The target was a transporter from Eubacteriales, possibly a single domain of it, with the sequence: MFNLFNQSRANRRPPSGPPPNFVPTKGQGKKMNLNAAPLGGNNPATMAVDPGAIFPCVNRFVYIWPTNGPGFWAFVTFVGRRSIAGWRFGRRGFRYFGMDLRNIEEFFCN

The starting binder was a nanobody, numbered sequentially along its chain: QVQLQESGGGLVQAGGSLRLSCAASGSISSDDLMGWYRQAPGKQREFVAISGSGSISYAGSVKGRFTISRDNAKNTVYLQMNSLEPEDTAVYYCNVNNDRDQYWGQGTQVTVSA

All structures and effects on binding described here were predicted by computation, and none was measured.

## Variant 1: R100→E + D101→V

In the binder's CDR3, R100 grazed the target's F78, and D101 grazed R9 and F78. Substituting both was predicted to diminish binding relative to the parent sequence, the best design so far, which was therefore retained. The variant had no reliable pose, and such faint original contacts offered little explanation.

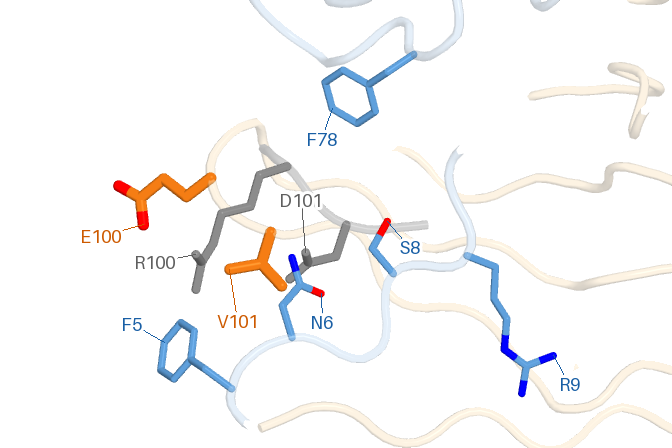
R100→E + D101→V near target S8, R9 and F78, with old side chains gray, new ones orange and target residues blue. These views use one predicted model apiece and draw its polar contacts as dashes; a bond that most other predictions lack is treated as absent in the text.

## Variant 2: D32→P + S55→R

D32 in CDR1 formed a salt bridge with the target's R81, while S55 in CDR2 hydrogen-bonded to its D50. This pair, too, was predicted to diminish binding. No dependable pose emerged; proline may have constrained the loop, or arginine may have been too long for the serine's site.

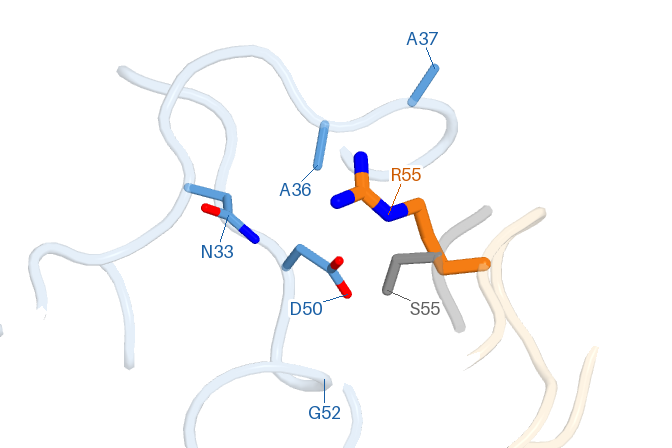
S55→R near target D50 and G52.

## Variant 3: L33→M + I50→V

L33 in CDR1 lay against target residues P51, F55, V79, G80 and R81, and I50 in CDR2 also met F55. The substitutions were predicted to boost binding, and both entered the parent sequence. M33 kept all but the V79 contact, V50 still met F55, and the binder's S55 gained a hydrogen bond to the target's G52 backbone. Slimmer side chains may have let the surfaces settle together.

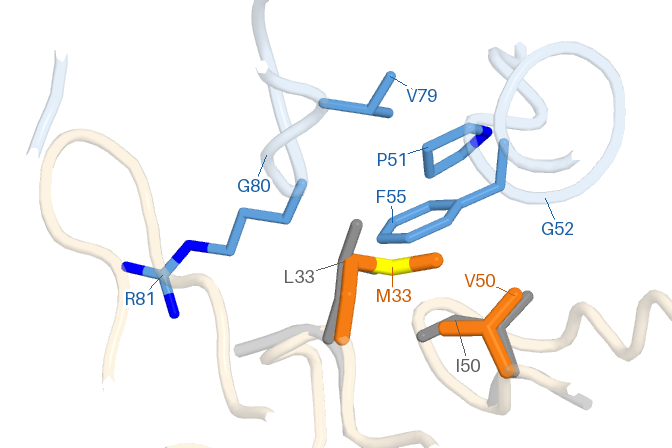
L33→M + I50→V beside target P51, F55 and R81.

## Variant 4: D32→T + M33→F + D101→Q

D32 held its salt bridge to the target's R81, M33 contacted P51, F55, G80 and R81, and D101 brushed F78. A large boost in binding was predicted, and all three substitutions were carried forward.

In a shifted pose, T32 had no stable partner, F33 lay against the target's P51, F55 and V79, and Q101 reached R9 and A10. The binder's N97 gained contact with F55 and moved its hydrogen bond from the V79 backbone to that of T77, while Y37 left F55. An aromatic ring plausibly suited this hydrophobic patch, although no single substitution could be credited.

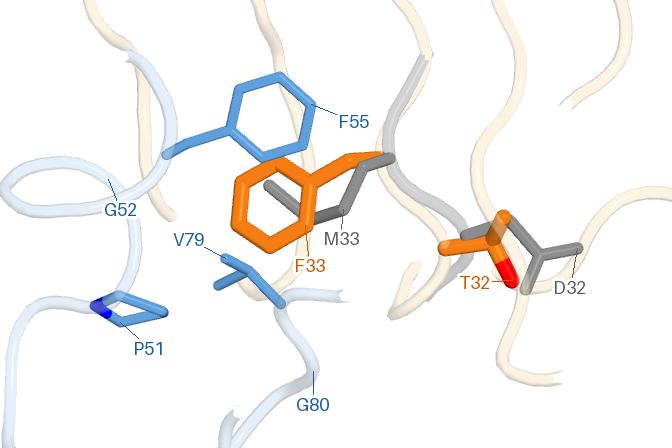
D32→T + M33→F near target P51, F55 and V79, with the old binder overlaid on the new pose.

## Variant 5: S53→A

S53 in CDR2 rested against the target's R81. Removing its hydroxyl was predicted to boost binding, so alanine joined the parent sequence. A53 kept that contact, and framework residue Y37 returned to the target's F55. A methyl group may have suited the aliphatic part of the arginine better than a hydroxyl did.

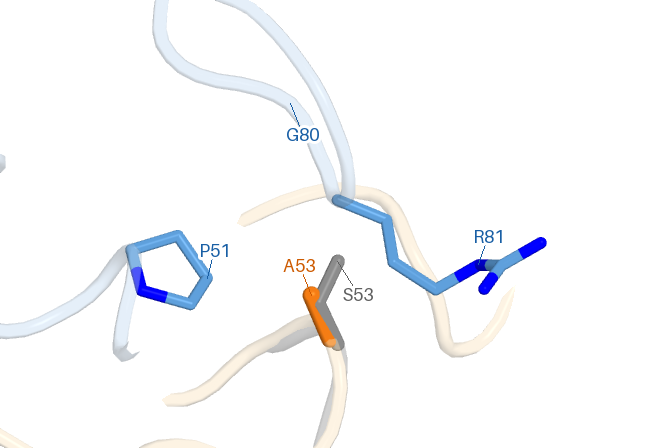
S53→A beside target P51, G80 and R81.

## Variant 6: Q101→E

Q101 lay against the target's R9 and A10. Exchanging its amide for a carboxylate was predicted to diminish binding sharply. E101 found no steady partner, and as the pose moved, F33 traded the target's G52 and V79 for R81, while Y37 lost F55. Since glutamine and glutamate are similar in size, charge was the likely cause, despite the nearby arginine.

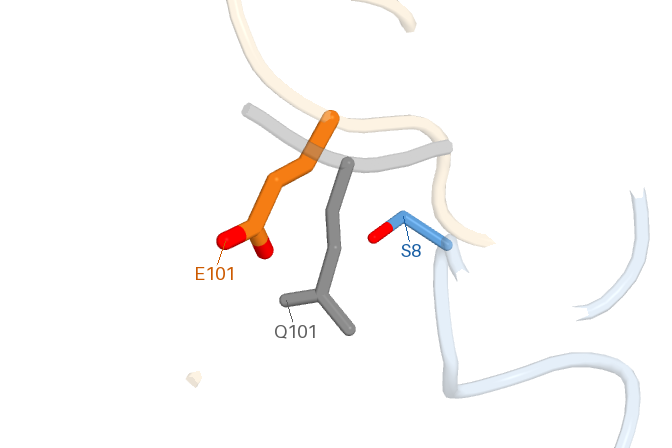
Q101→E near target S8, with the old binder overlaid on the new pose.

## Variant 7: D31→I + Q101→E

D31 in CDR1 lay against the target's R81 and formed a salt bridge with it; Q101 contacted R9 and A10. The prediction was diminished binding, and the parent sequence stood. In another displaced pose, I31 had no lasting contact and E101 only skimmed the target's S8 and F78. The contacts did not explain why the decline was milder than with Q101→E alone.

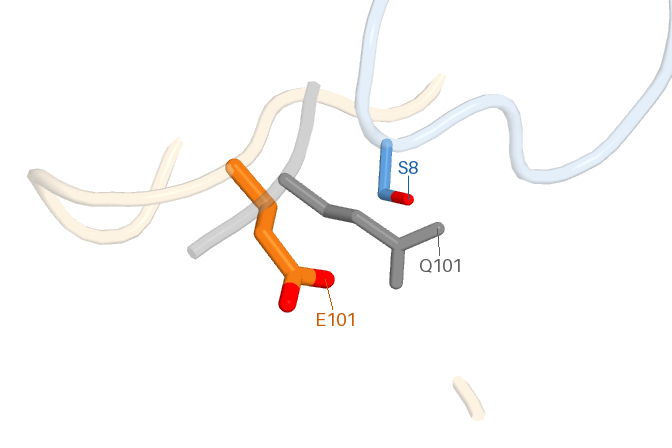
Q101→E, from the double variant, near target S8, with the old binder overlaid on the new pose.

## Variant 8: N97→S + D99→E + R100→P

In CDR3, N97 contacted the target's F55 and F78 and hydrogen-bonded to the T77 backbone, D99 rested on F78, and R100 made a backbone-to-backbone hydrogen bond with N11. Together the substitutions were predicted to diminish binding greatly.

The pose shifted, and although E99 kept the target's F78 and bonded to S83, S97 and P100 made only glancing contacts. Serine was probably too short to replace asparagine, and proline has no backbone NH to donate.

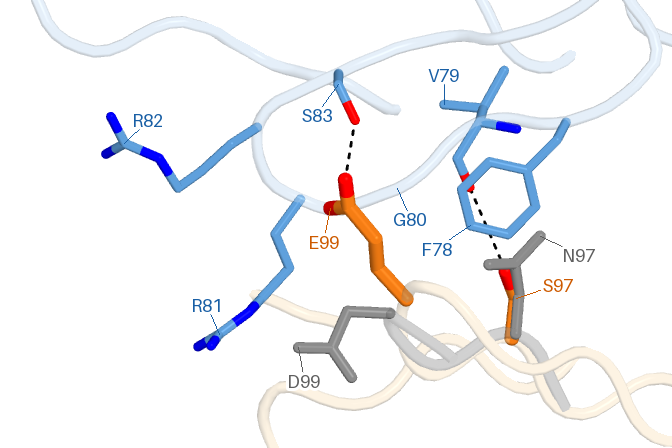
N97→S + D99→E near target F78, V79 and S83, with the old binder overlaid on the new pose.

## Variant 9: F33→M + V50→K

F33 covered the target's P51, G52, F55 and V79, and V50 adjoined F55. Binding was predicted to be much diminished, and the variant was set aside. It could not be placed reliably. Methionine had been accommodated earlier, which suggested a cost from lysine's charge beside F55, though losing the ring may also have mattered.

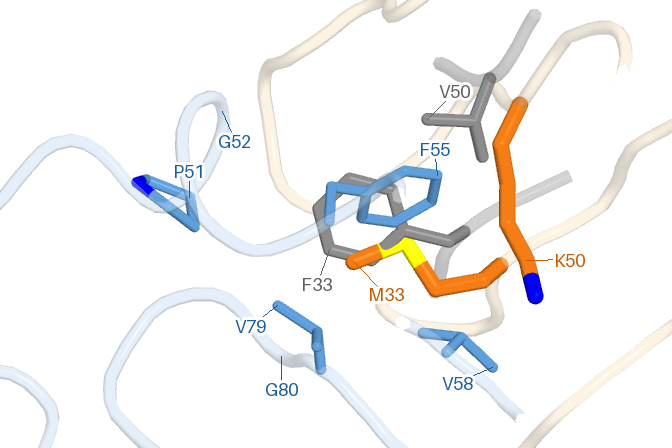
F33→M + V50→K near target P51, F55 and V79.

## Variant 10: A53→S + N97→L

A53 touched the target's R81, while N97 contacted F55, F78 and the T77 backbone. This combination was predicted to diminish binding severely and gave no credible pose. Serine reversed an earlier gain but had been compatible with a defined interface, so leucine's inability to make side-chain hydrogen bonds probably contributed.

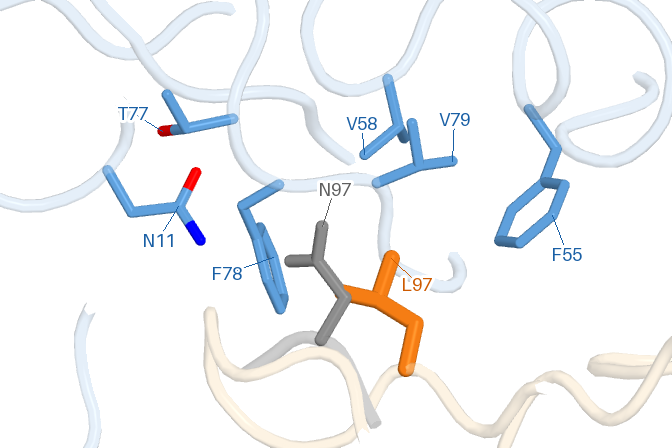
N97→L near target F55, T77 and F78.

## Variant 11: D99→W

D99 lay against the target's F78. Tryptophan alone was predicted to diminish binding markedly, and aspartate stayed. No trustworthy pose was found. Although an indole could in principle stack on phenylalanine, it may have been too bulky here, or the loop may have depended on the acidic group.

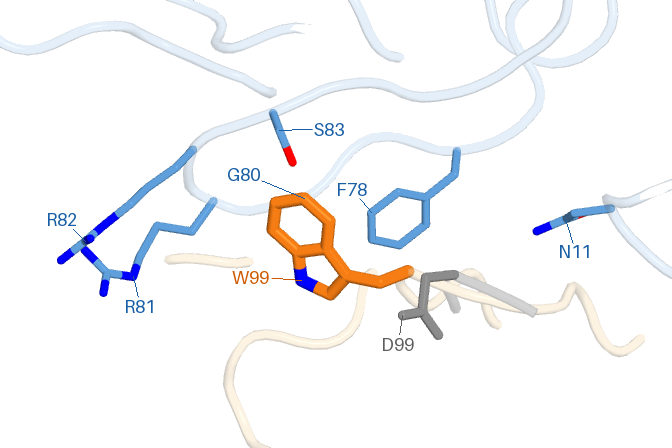
D99→W near target F78 and R81, with the variant overlaid on the earlier pose.

## Variant 12: F33→A + S57→A + Q101→H

F33 occupied the patch around the target's F55, S57 in CDR2 touched G52 and hydrogen-bonded to its backbone, and Q101 met R9 and A10. The triple substitution was predicted to diminish binding substantially. Its placement was unresolved, perhaps because a large packing surface and a hydrogen-bonding hydroxyl were removed at once.

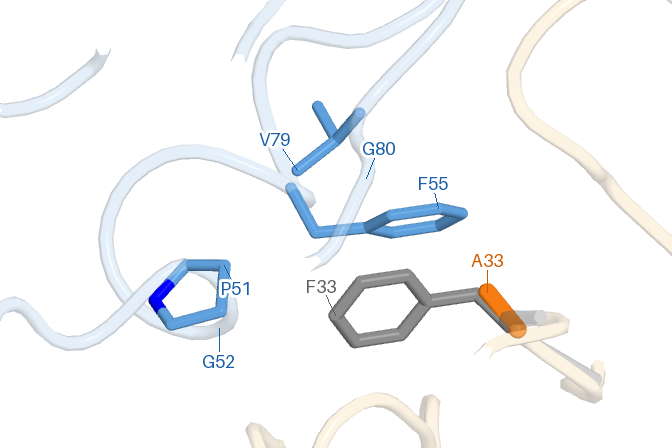
F33→A near target P51, F55 and V79, with the variant overlaid on the earlier pose.

## Variant 13: V50→T + N98→T

V50 contacted the target's F55, and N98 in CDR3 hydrogen-bonded through its backbone to N11. The two threonines were predicted to boost binding and were adopted into the parent sequence. Both contacts persisted, N97 bonded to the target's V79 backbone as well as that of T77, and R100 altered its bond to N11. Threonine preserved valine's shape at position 50, and its branching may have steadied CDR3 at 98.

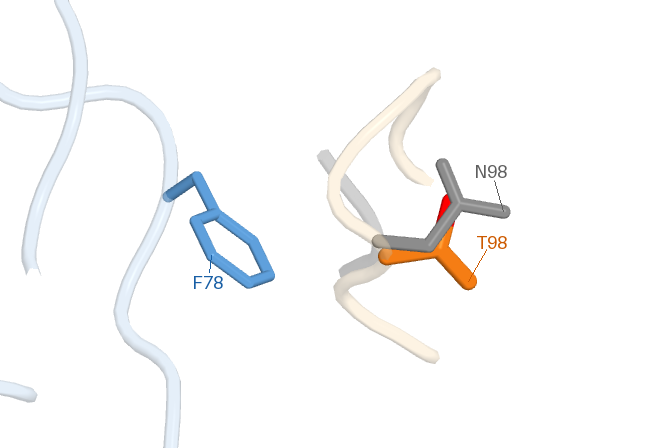
N98→T near target F78.

## Variant 14: A53→L + R100→F

A53 rested on the target's R81, and the R100 backbone bonded to N11. These larger hydrophobic replacements were predicted to diminish binding considerably. F100 kept the bond, and L53 spread across the target's P51, G80 and R81. However, the binder's D31 lost its packing against R81, Y37 left F55, and S55 lost its bond to G52. Leucine may have wedged its neighbours away from the target.

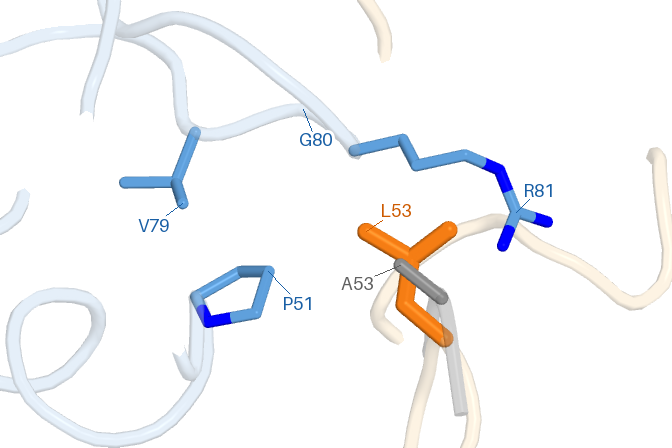
A53→L beside target P51, G80 and R81.

## Variant 15: A53→E + S57→L + D99→W

A53, S57 and D99 contacted the target's R81, G52 and F78, respectively. Replacing all three was predicted to diminish binding steeply, and no convincing pose resulted. D99→W had already done as much alone, so little could be inferred about the other two.

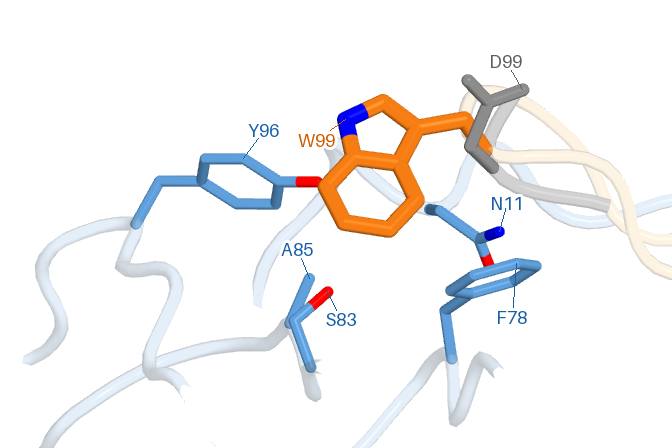
D99→W, from the triple variant, near target N11, F78 and S83.

## Variant 16: F33→A

F33 spanned the target's P51, G52, F55 and V79. Truncating it was predicted to diminish binding by a wide margin. A33 reached only F55, the binder's Y37 and N97 both lost that residue, and D31 no longer packed against R81. The ring apparently both filled the patch and positioned the surrounding contacts.

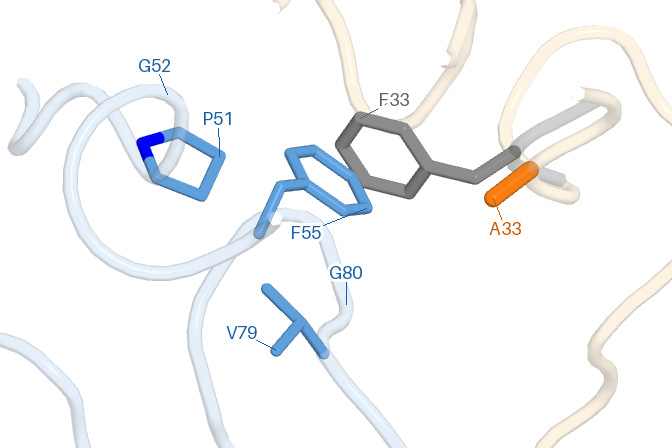
F33→A beside target P51, G52, F55 and V79.

## The final design

Variant 13 was the best overall, with a confidently modelled interface and predicted binding far above that of the starting nanobody. It carried D32→T + L33→F + I50→T + S53→A + N98→T + D101→Q.

Its sequence was: QVQLQESGGGLVQAGGSLRLSCAASGSISSDTFMGWYRQAPGKQREFVATSGAGSISYAGSVKGRFTISRDNAKNTVYLQMNSLEPEDTAVYYCNVNTDRQQYWGQGTQVTVSA

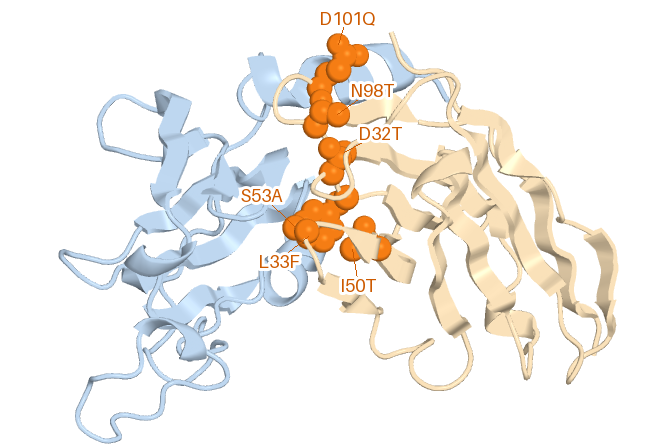
The final complex, with the target pale blue, the binder pale orange and side chains differing from the start as orange spheres.

## What the target favored

The predictions favored an interface centred on the target's F55, surrounded by the binder's F33, Y37, F47, T50 and N97. Position 33 was best served by a large aromatic side chain, and position 50 by a compact, uncharged one. Beside the target's R81, the preferred arrangement was a small alanine at 53 with a salt bridge from D31.

Polar contacts bordered this core. The binder's S55 and S57 bonded to the target's G52 backbone, and S55 also to D50. N97 bonded to the T77 and V79 backbones, D99 rested on F78, and the backbones of T98 and R100 engaged N11. Position 101 favored neutral glutamine over glutamate, although it was not among the final contacts.

The clearest substitutions to avoid were F33→A, D99→W and Q101→E, each predicted to diminish binding greatly on its own. Combined variants argued more tentatively against lysine at 50, bulk at 53, replacement of N97 and proline at 100.